Side-chain swaps in a minibinder against a Dabb family protein

The target was a bacterial Dabb family protein.

Target sequence: MIRHIVMWKLKDFPKAEIKALNADRLKVELYALKKEIVQIKALNVGFNINTENEYDVMLEVIFDNFDDLMIYQKHPAHLRVVEFLKTIRDLKAAIDFEI

Starting minibinder: EEEEEEEEEEDEEDNAEKKALAEKALQAFEKALERAEEDGLDEEKMDELADALIDFQRLLRQLGFSESGKQEFYAKLGPLQEKYVRVYEEFKKQ

The two are predicted to dock like this:
Amino acid sequence: MIRHIVMWKLKDFPKAEIKALNADRLKVELYALKKEIVQIKALNVGFNINTENEYDVMLEVIFDNFDDLMIYQKHPAHLRVVEFLKTIRDLKAAIDFEI
Amino acid sequence: EEEEEEEEEEDEEDNAEKKALAEKALQAFEKALERAEEDGLDEEKMDELADALIDFQRLLRQLGFSESGKQEFYAKLGPLQEKYVRVYEEFKKQ
């Protein structure tokens, strides 16, 4: 099985509430992917609670194999979330590994 | 007599009142964006623009839309939020 982990630092705006609302929207759209993409075996979203950490949001997705991860990444539903992310993120980090 | 269609139509009537409130707030944000793009940027305009965006998003959460109702408004918000990001980035350069 493959564990796919992504973290994002979200853009800061003049009012901090905008960042919080963007994080909430991102969470809603990410969880919707589980219903749209059959290859997703598990999906979890976490919000950073430690103000010393740079990243704001974490996504964990589990796949049976690497081919399923590739199908996920090319899936239209995932691509729509990627387009939204481009408007709200400053940094992205990712790691994929076998479990 | 008011003939209610199925349960979805009645939910849509509740959603219709909620939709009207949310659409009004979204239009206020859109108009604030248009003014900011046309009239030049200052702190007061950026504050008004941020407040309009926040007001819309708070209202969307408070009104308790169904999942599809939220996604409909997120789709409408998307292009406007892209404009907002561009406007904010331009303001930061000044």
């Amino acid at each position: 099985m493959i564990r796919h982990i992504v973290m994002w630092k979200l853009k800061d705006f003049p009012k901090a509430e905008i960042k919080a609302l963007n994080a909430d929207r991102l969470k809603v759209e990410l969880y919707a992917l589980k219903k749209e993409i059959v290859q997703i075996k598990a999906l979890n979203v976490g919000f950073n609670i430690n103000t010393e950490n740079e990243y704001d949001v974490m996504l964990e997705v589990i796949f049976d194999n690497f081919d399923d991860l590739m199908i996920y990444q090319k899936h239209p539903a995932h691509l729509r979330v990627v387009e939204f992310l481009k408007t709200i993120r400053d940094l992205k980090a990712a790691i994929d590994f076998e479990i | 007599e008011e003939e209610e269609e199925e349960e979805e139509e009645e939910d849509e009537e509740d959603n219709a009142e909620k939709k009207a409130l949310a659409e009004k707030a979204l239009q206020a944000f859109e108009k604030a964006l248009e003014r900011a793009e046309e009239d030049g940027l200052d702190e007061e305009k950026m504050d008004e623009l941020a407040d309009a965006l926040i007001d819309f998003q708070r209202l969307l959460r408070q009104l308790g839309f169904s999942e599809s109702g939220k996604q409909e408004f997120y789709a409408k918000l998307g292009p406007l939020q892209e404009k907002y990001v561009r406007v904010y980035e331009e303001f930061k350069k000044q």

All structures, and every gain or loss in binding described here, were computed and were not checked by experiment.

The first mutant, E1D, ranked about the same as the starting design. Binder position 1 lay in a loop, and neither glutamate nor the shorter aspartate made steady contact with the target.

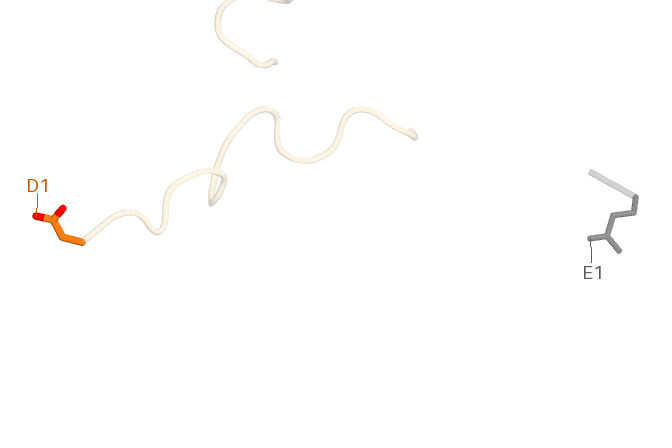
E1D, with the old side chain in gray and the new one in orange; target residues, blue in these close-ups, are too distant to be drawn here. Each close-up shows one of several predicted models, with close polar atoms joined by dashes; the text counts only contacts that most of the models share.

Q81H left predicted affinity essentially unchanged. Gln81, in the binder's fourth helix, had hydrogen-bonded to the target's Asn22 and Arg25. Histidine bonded to target Thr87 instead, while binder Leu77 came to rest against Arg25. The gains may have offset the losses, and the swap was set aside.

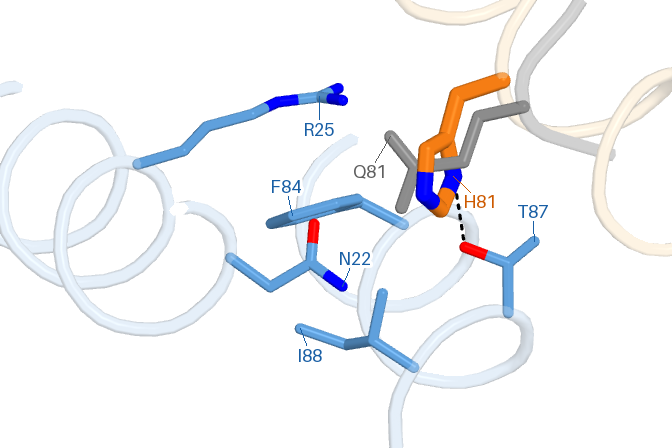
Q81H with target Asn22, Arg25, Phe84, Thr87 and Ile88.

R58K, in the binder's third helix, was expected neither to help nor to hurt. Lysine preserved the salt bridge from Arg58 to the target's Glu17, so either positive side chain seemed adequate. Arginine stayed.

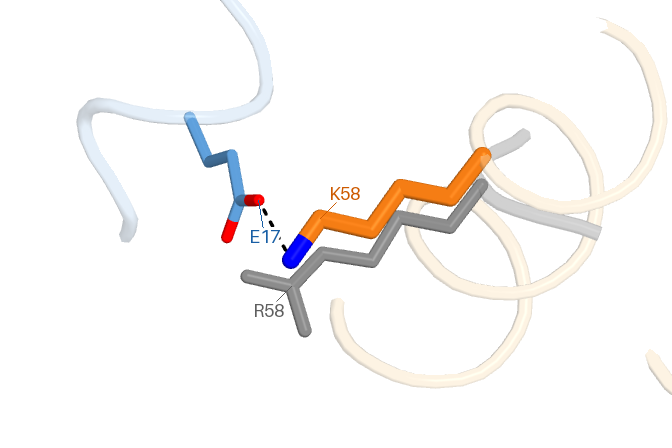
R58K with target Glu17.

With R61K, on the same helix, the ranking held level. Both arginine and lysine paired with the target's negatively charged Asp24, and the starting design remained the best design so far.

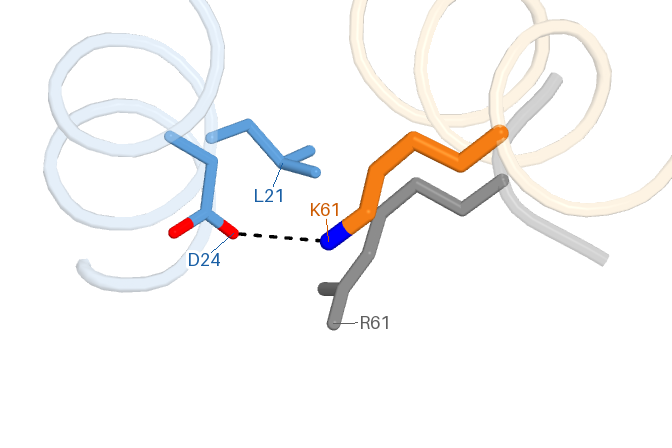
R61K with target Leu21 and Asp24.

Y84K was a far poorer predicted binder. Tyr84, in the binder's fourth helix, had lain against the target's Phe13 and Ile18, and the mutant could not be placed reliably on the target. A flexible, charged lysine was probably a poor substitute for an aromatic ring on this hydrophobic patch.

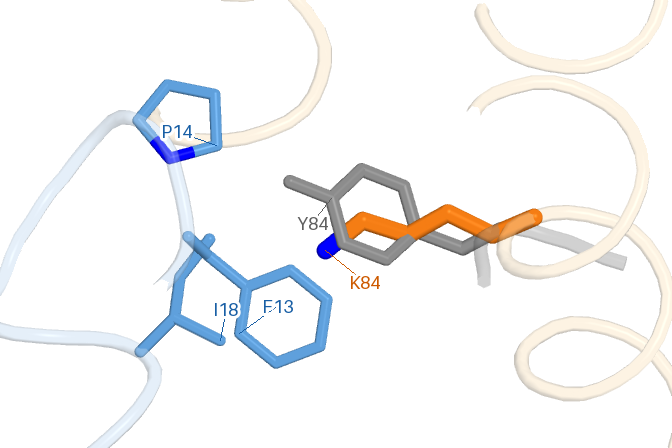
Y84K, overlaid on the earlier design's pose, with target Phe13, Pro14 and Ile18.

L53F made no appreciable difference to predicted affinity. Phenylalanine touched the target's Ile18 just as Leu53 had from the binder's third helix. The larger hydrophobic group found no new partner, and leucine was retained.

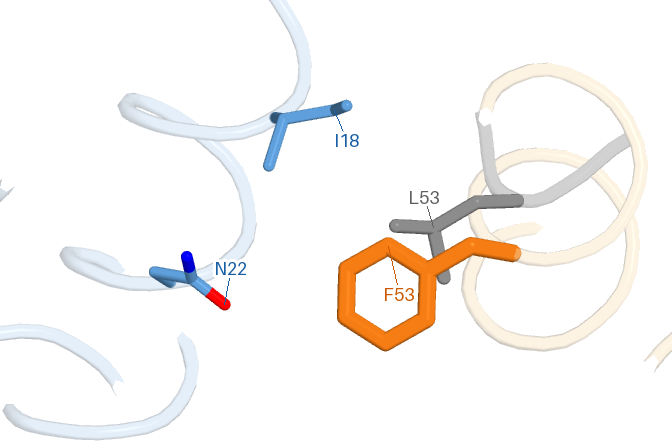
L53F with target Ile18 and Asn22.

L53W ranked worse. Where the binder's leucine had met target Ile18, tryptophan left the binding arrangement uncertain. Since phenylalanine was tolerated, the likely trouble was the greater bulk of tryptophan's double ring.

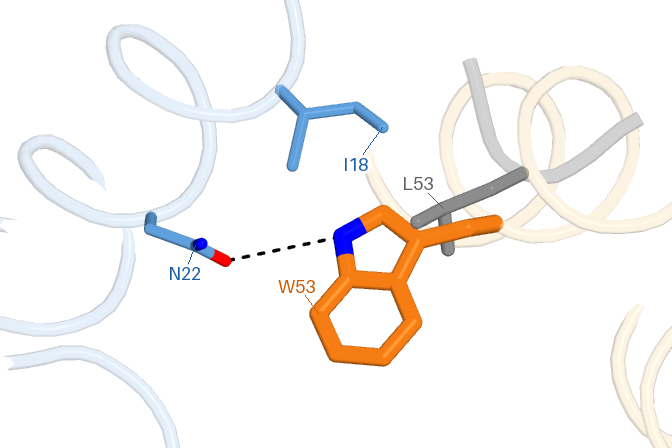
L53W with target Ile18 and Asn22.

Predicted affinity fell with E89F. Glu89, in the binder's fourth helix, had formed a salt bridge with Lys11 in a target loop. Phenylalanine cannot supply that charge, which may explain the decline, though the mutant's modelled position was too doubtful to read contacts from.

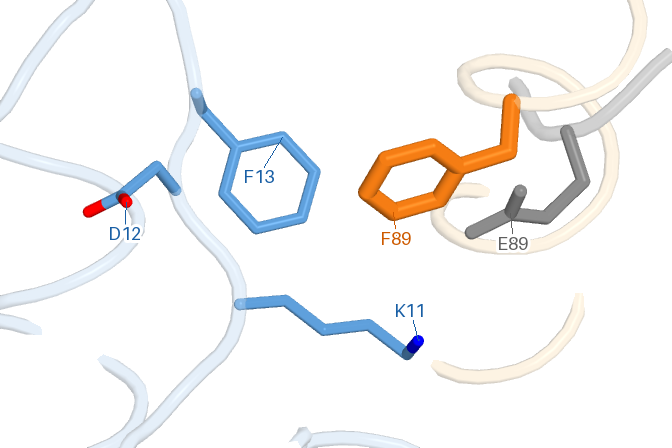
E89F with target Lys11, Asp12 and Phe13.

V85I was a better predicted binder and became the best design so far. Val85, in the binder's fourth helix, had touched target Phe13 and Thr87, whereas isoleucine touched Phe13 and Lys11. Elsewhere, binder Glu67 paired with target Arg25 and binder Tyr84 reached target Pro14, although binder Gln81 lost its bond to Arg25. The extra carbon may have filled the space beside the target's loop more snugly.

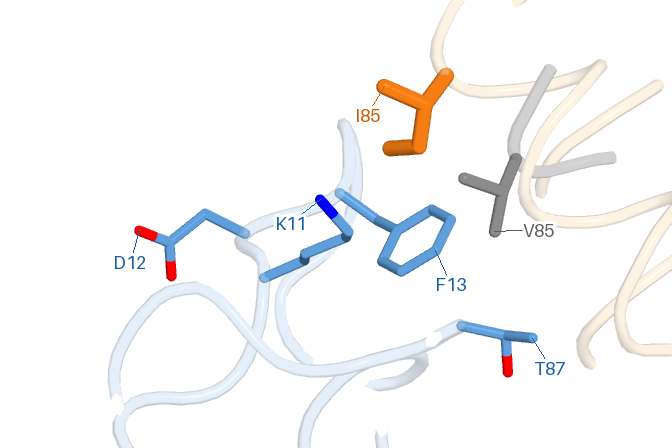
V85I with target Lys11, Asp12, Phe13 and Thr87.

Adding Q57F raised predicted affinity, and this swap was also kept. Gln57, in the binder's third helix, had rested on target Leu21. Phenylalanine spread across Ala20, Leu21 and Asp24, plausibly covering this partly hydrophobic surface better than a polar amide could. The binder also shifted: its Leu53 replaced its Ile54 against Leu21, its Lys70 paired with Asp24, and its Gln71 met target Val28. The contacts newly made by binder Glu67 and Tyr84 disappeared.

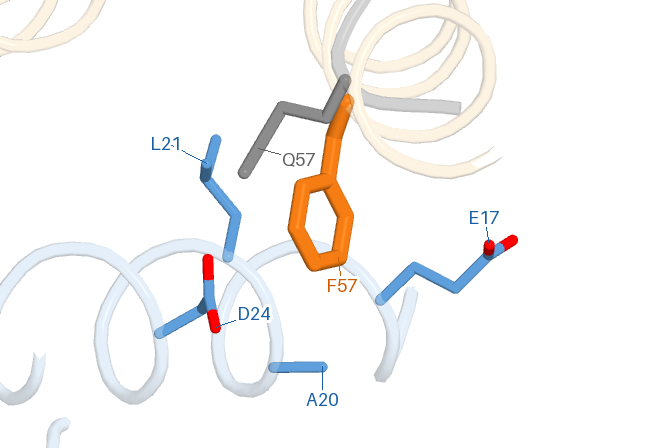
Q57F, with the old binder overlaid on the new pose, beside target Glu17, Ala20, Leu21 and Asp24.

Q81D ranked far worse than the best design so far, V85I/Q57F. In that design, binder Gln81 hydrogen-bonded to both target Asn22 and Arg25, but aspartate gave no dependable model of the complex. Although a negative charge might seem suited to Arg25, aspartate may have been too short, or too costly to bury.

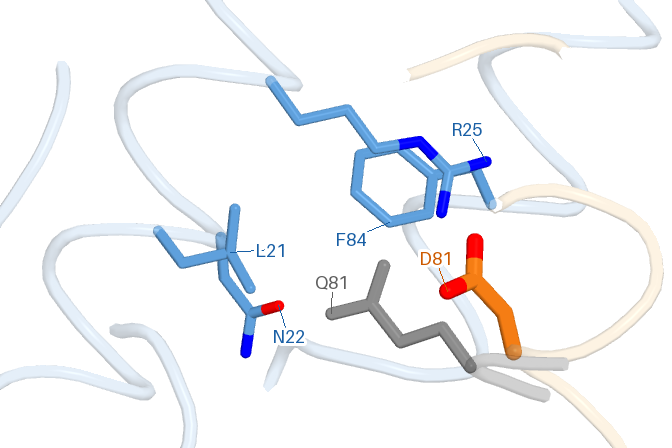
Q81D, overlaid on the earlier design's pose, with target Leu21, Asn22, Arg25 and Phe84.

Y74A was expected to hurt binding. Tyr74, in the binder's fourth helix, had covered target Leu21, Asp24, Arg25 and Val28 and hydrogen-bonded to Asp24. Alanine held none of these contacts. Binder Phe57, Lys70 and Gln71 also lost contacts, although binder Arg61 regained its bridge to Asp24. The tyrosine therefore seemed to support the surrounding interface as well.

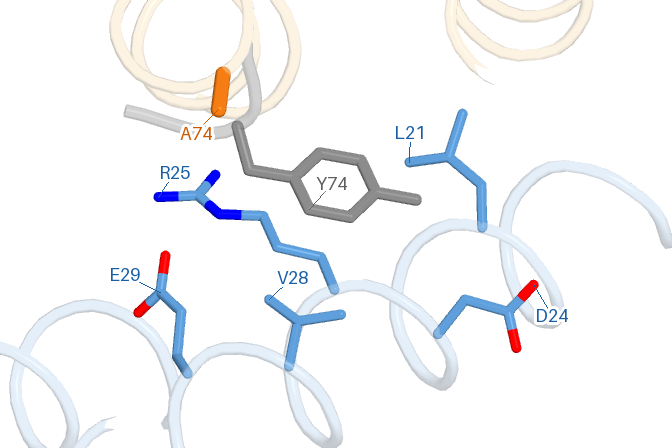
Y74A with target Leu21, Asp24, Arg25, Val28 and Glu29.

D51N ranked better and joined the best design so far. Asp51, in the binder's third helix, had formed a salt bridge with target Lys15, which the neutral asparagine only grazed. These contacts did not explain the improvement.

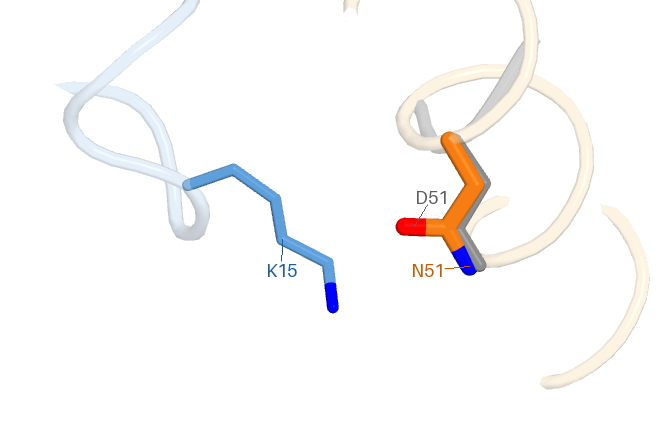
D51N with target Lys15.

With Q71N, predicted affinity fell sharply. Gln71, in the binder's fourth helix, had leaned on target Val28. Asparagine, one carbon shorter, just brushed Val28 and Glu29, and binder Lys70 lost its hold on Val28 too. Reach probably mattered, since both side chains end in an amide.

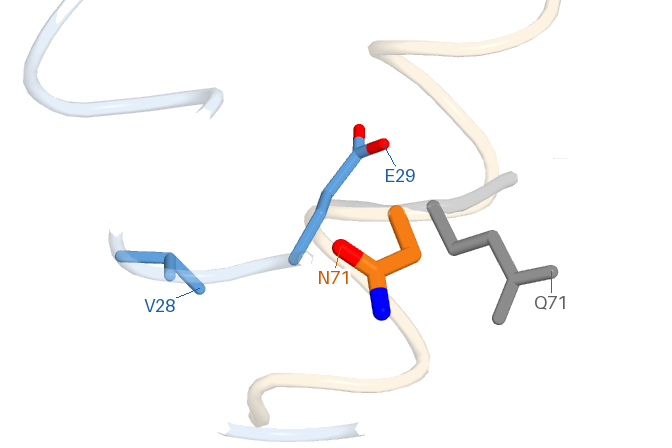
Q71N, with the old binder overlaid on the new pose, beside target Val28 and Glu29.

I85L ranked alongside the best design so far. By then binder Ile85 lay against target Thr87, and leucine met Lys11 and Phe13 instead as the binder moved. Among other changes, binder Leu53 traded target Leu21 for Phe13, and binder Phe57 lost Ala20 and Asp24, while binder Ile54 regained Leu21. The exchanges apparently balanced, and isoleucine stayed.

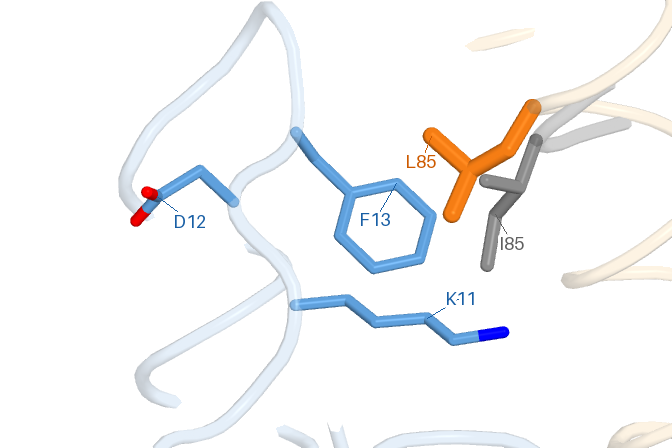
I85L, with the old binder overlaid on the new pose, beside target Lys11, Asp12 and Phe13.

Q81H, now made on V85I/Q57F/D51N, gave a better predicted binder and was kept. Histidine preserved glutamine's hydrogen bonds to target Asn22 and Arg25 while also packing against Leu21, Asn22 and Phe84. Binder Glu82 gained a salt bridge to Arg25 and contact with Phe84, though binder Tyr84 lost target Phe13. This swap had made no difference in the starting design, so the intervening changes probably positioned the ring to bond and pack at once.

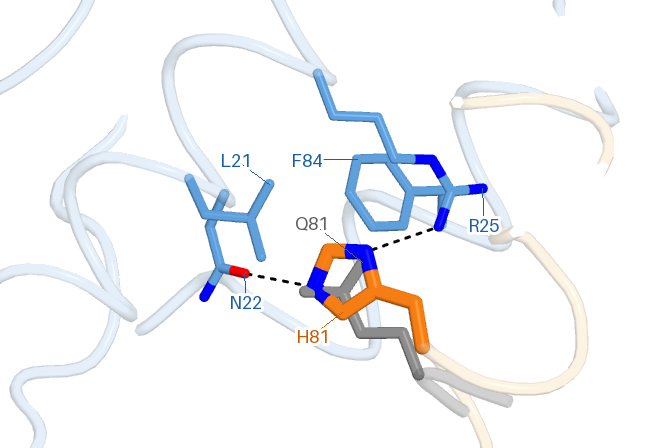
Q81H with target Leu21, Asn22, Arg25 and Phe84.

The best design overall was D51N/Q57F/Q81H/V85I, a far better predicted binder than the start, with a confidently modelled interface.

Final minibinder: EEEEEEEEEEDEEDNAEKKALAEKALQAFEKALERAEEDGLDEEKMDELANALIDFFRLLRQLGFSESGKQEFYAKLGPLHEKYIRVYEEFKKQ

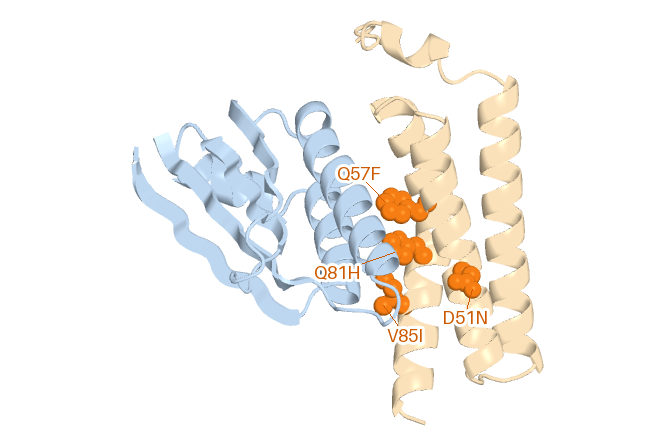
The final complex, with the target in pale blue, the binder in pale orange and the changed side chains as orange spheres.

The predictions favored a binder whose third and fourth helices covered the target's surface from Phe13 and Ile18 through Leu21 to Val28. On the binder, that meant phenylalanine at 57 over target Ala20 and Leu21, tyrosine at 74 across Asp24, Arg25 and Val28, and tyrosine at 84 against Ile18. Leucine or phenylalanine served at 53, and isoleucine or leucine at 85. Position 71 needed glutamine's reach toward Val28, while histidine at 81, given the other swaps, combined packing with hydrogen bonds to Asn22 and Arg25.

Among the charged contacts, the models favored keeping binder Glu89 opposite target Lys11 and accepted arginine or lysine at 58 opposite Glu17. Not every salt bridge was worth preserving: neutral Asn51 was preferred, and in the final model it hydrogen-bonded to target Lys15 while binder Asp47 supplied the opposing charge. The predictions argued against oversized tryptophan at 53, shortening the side chains at 71 or 74, phenylalanine at 89, and placing a charge as aspartate at 81 or lysine at 84.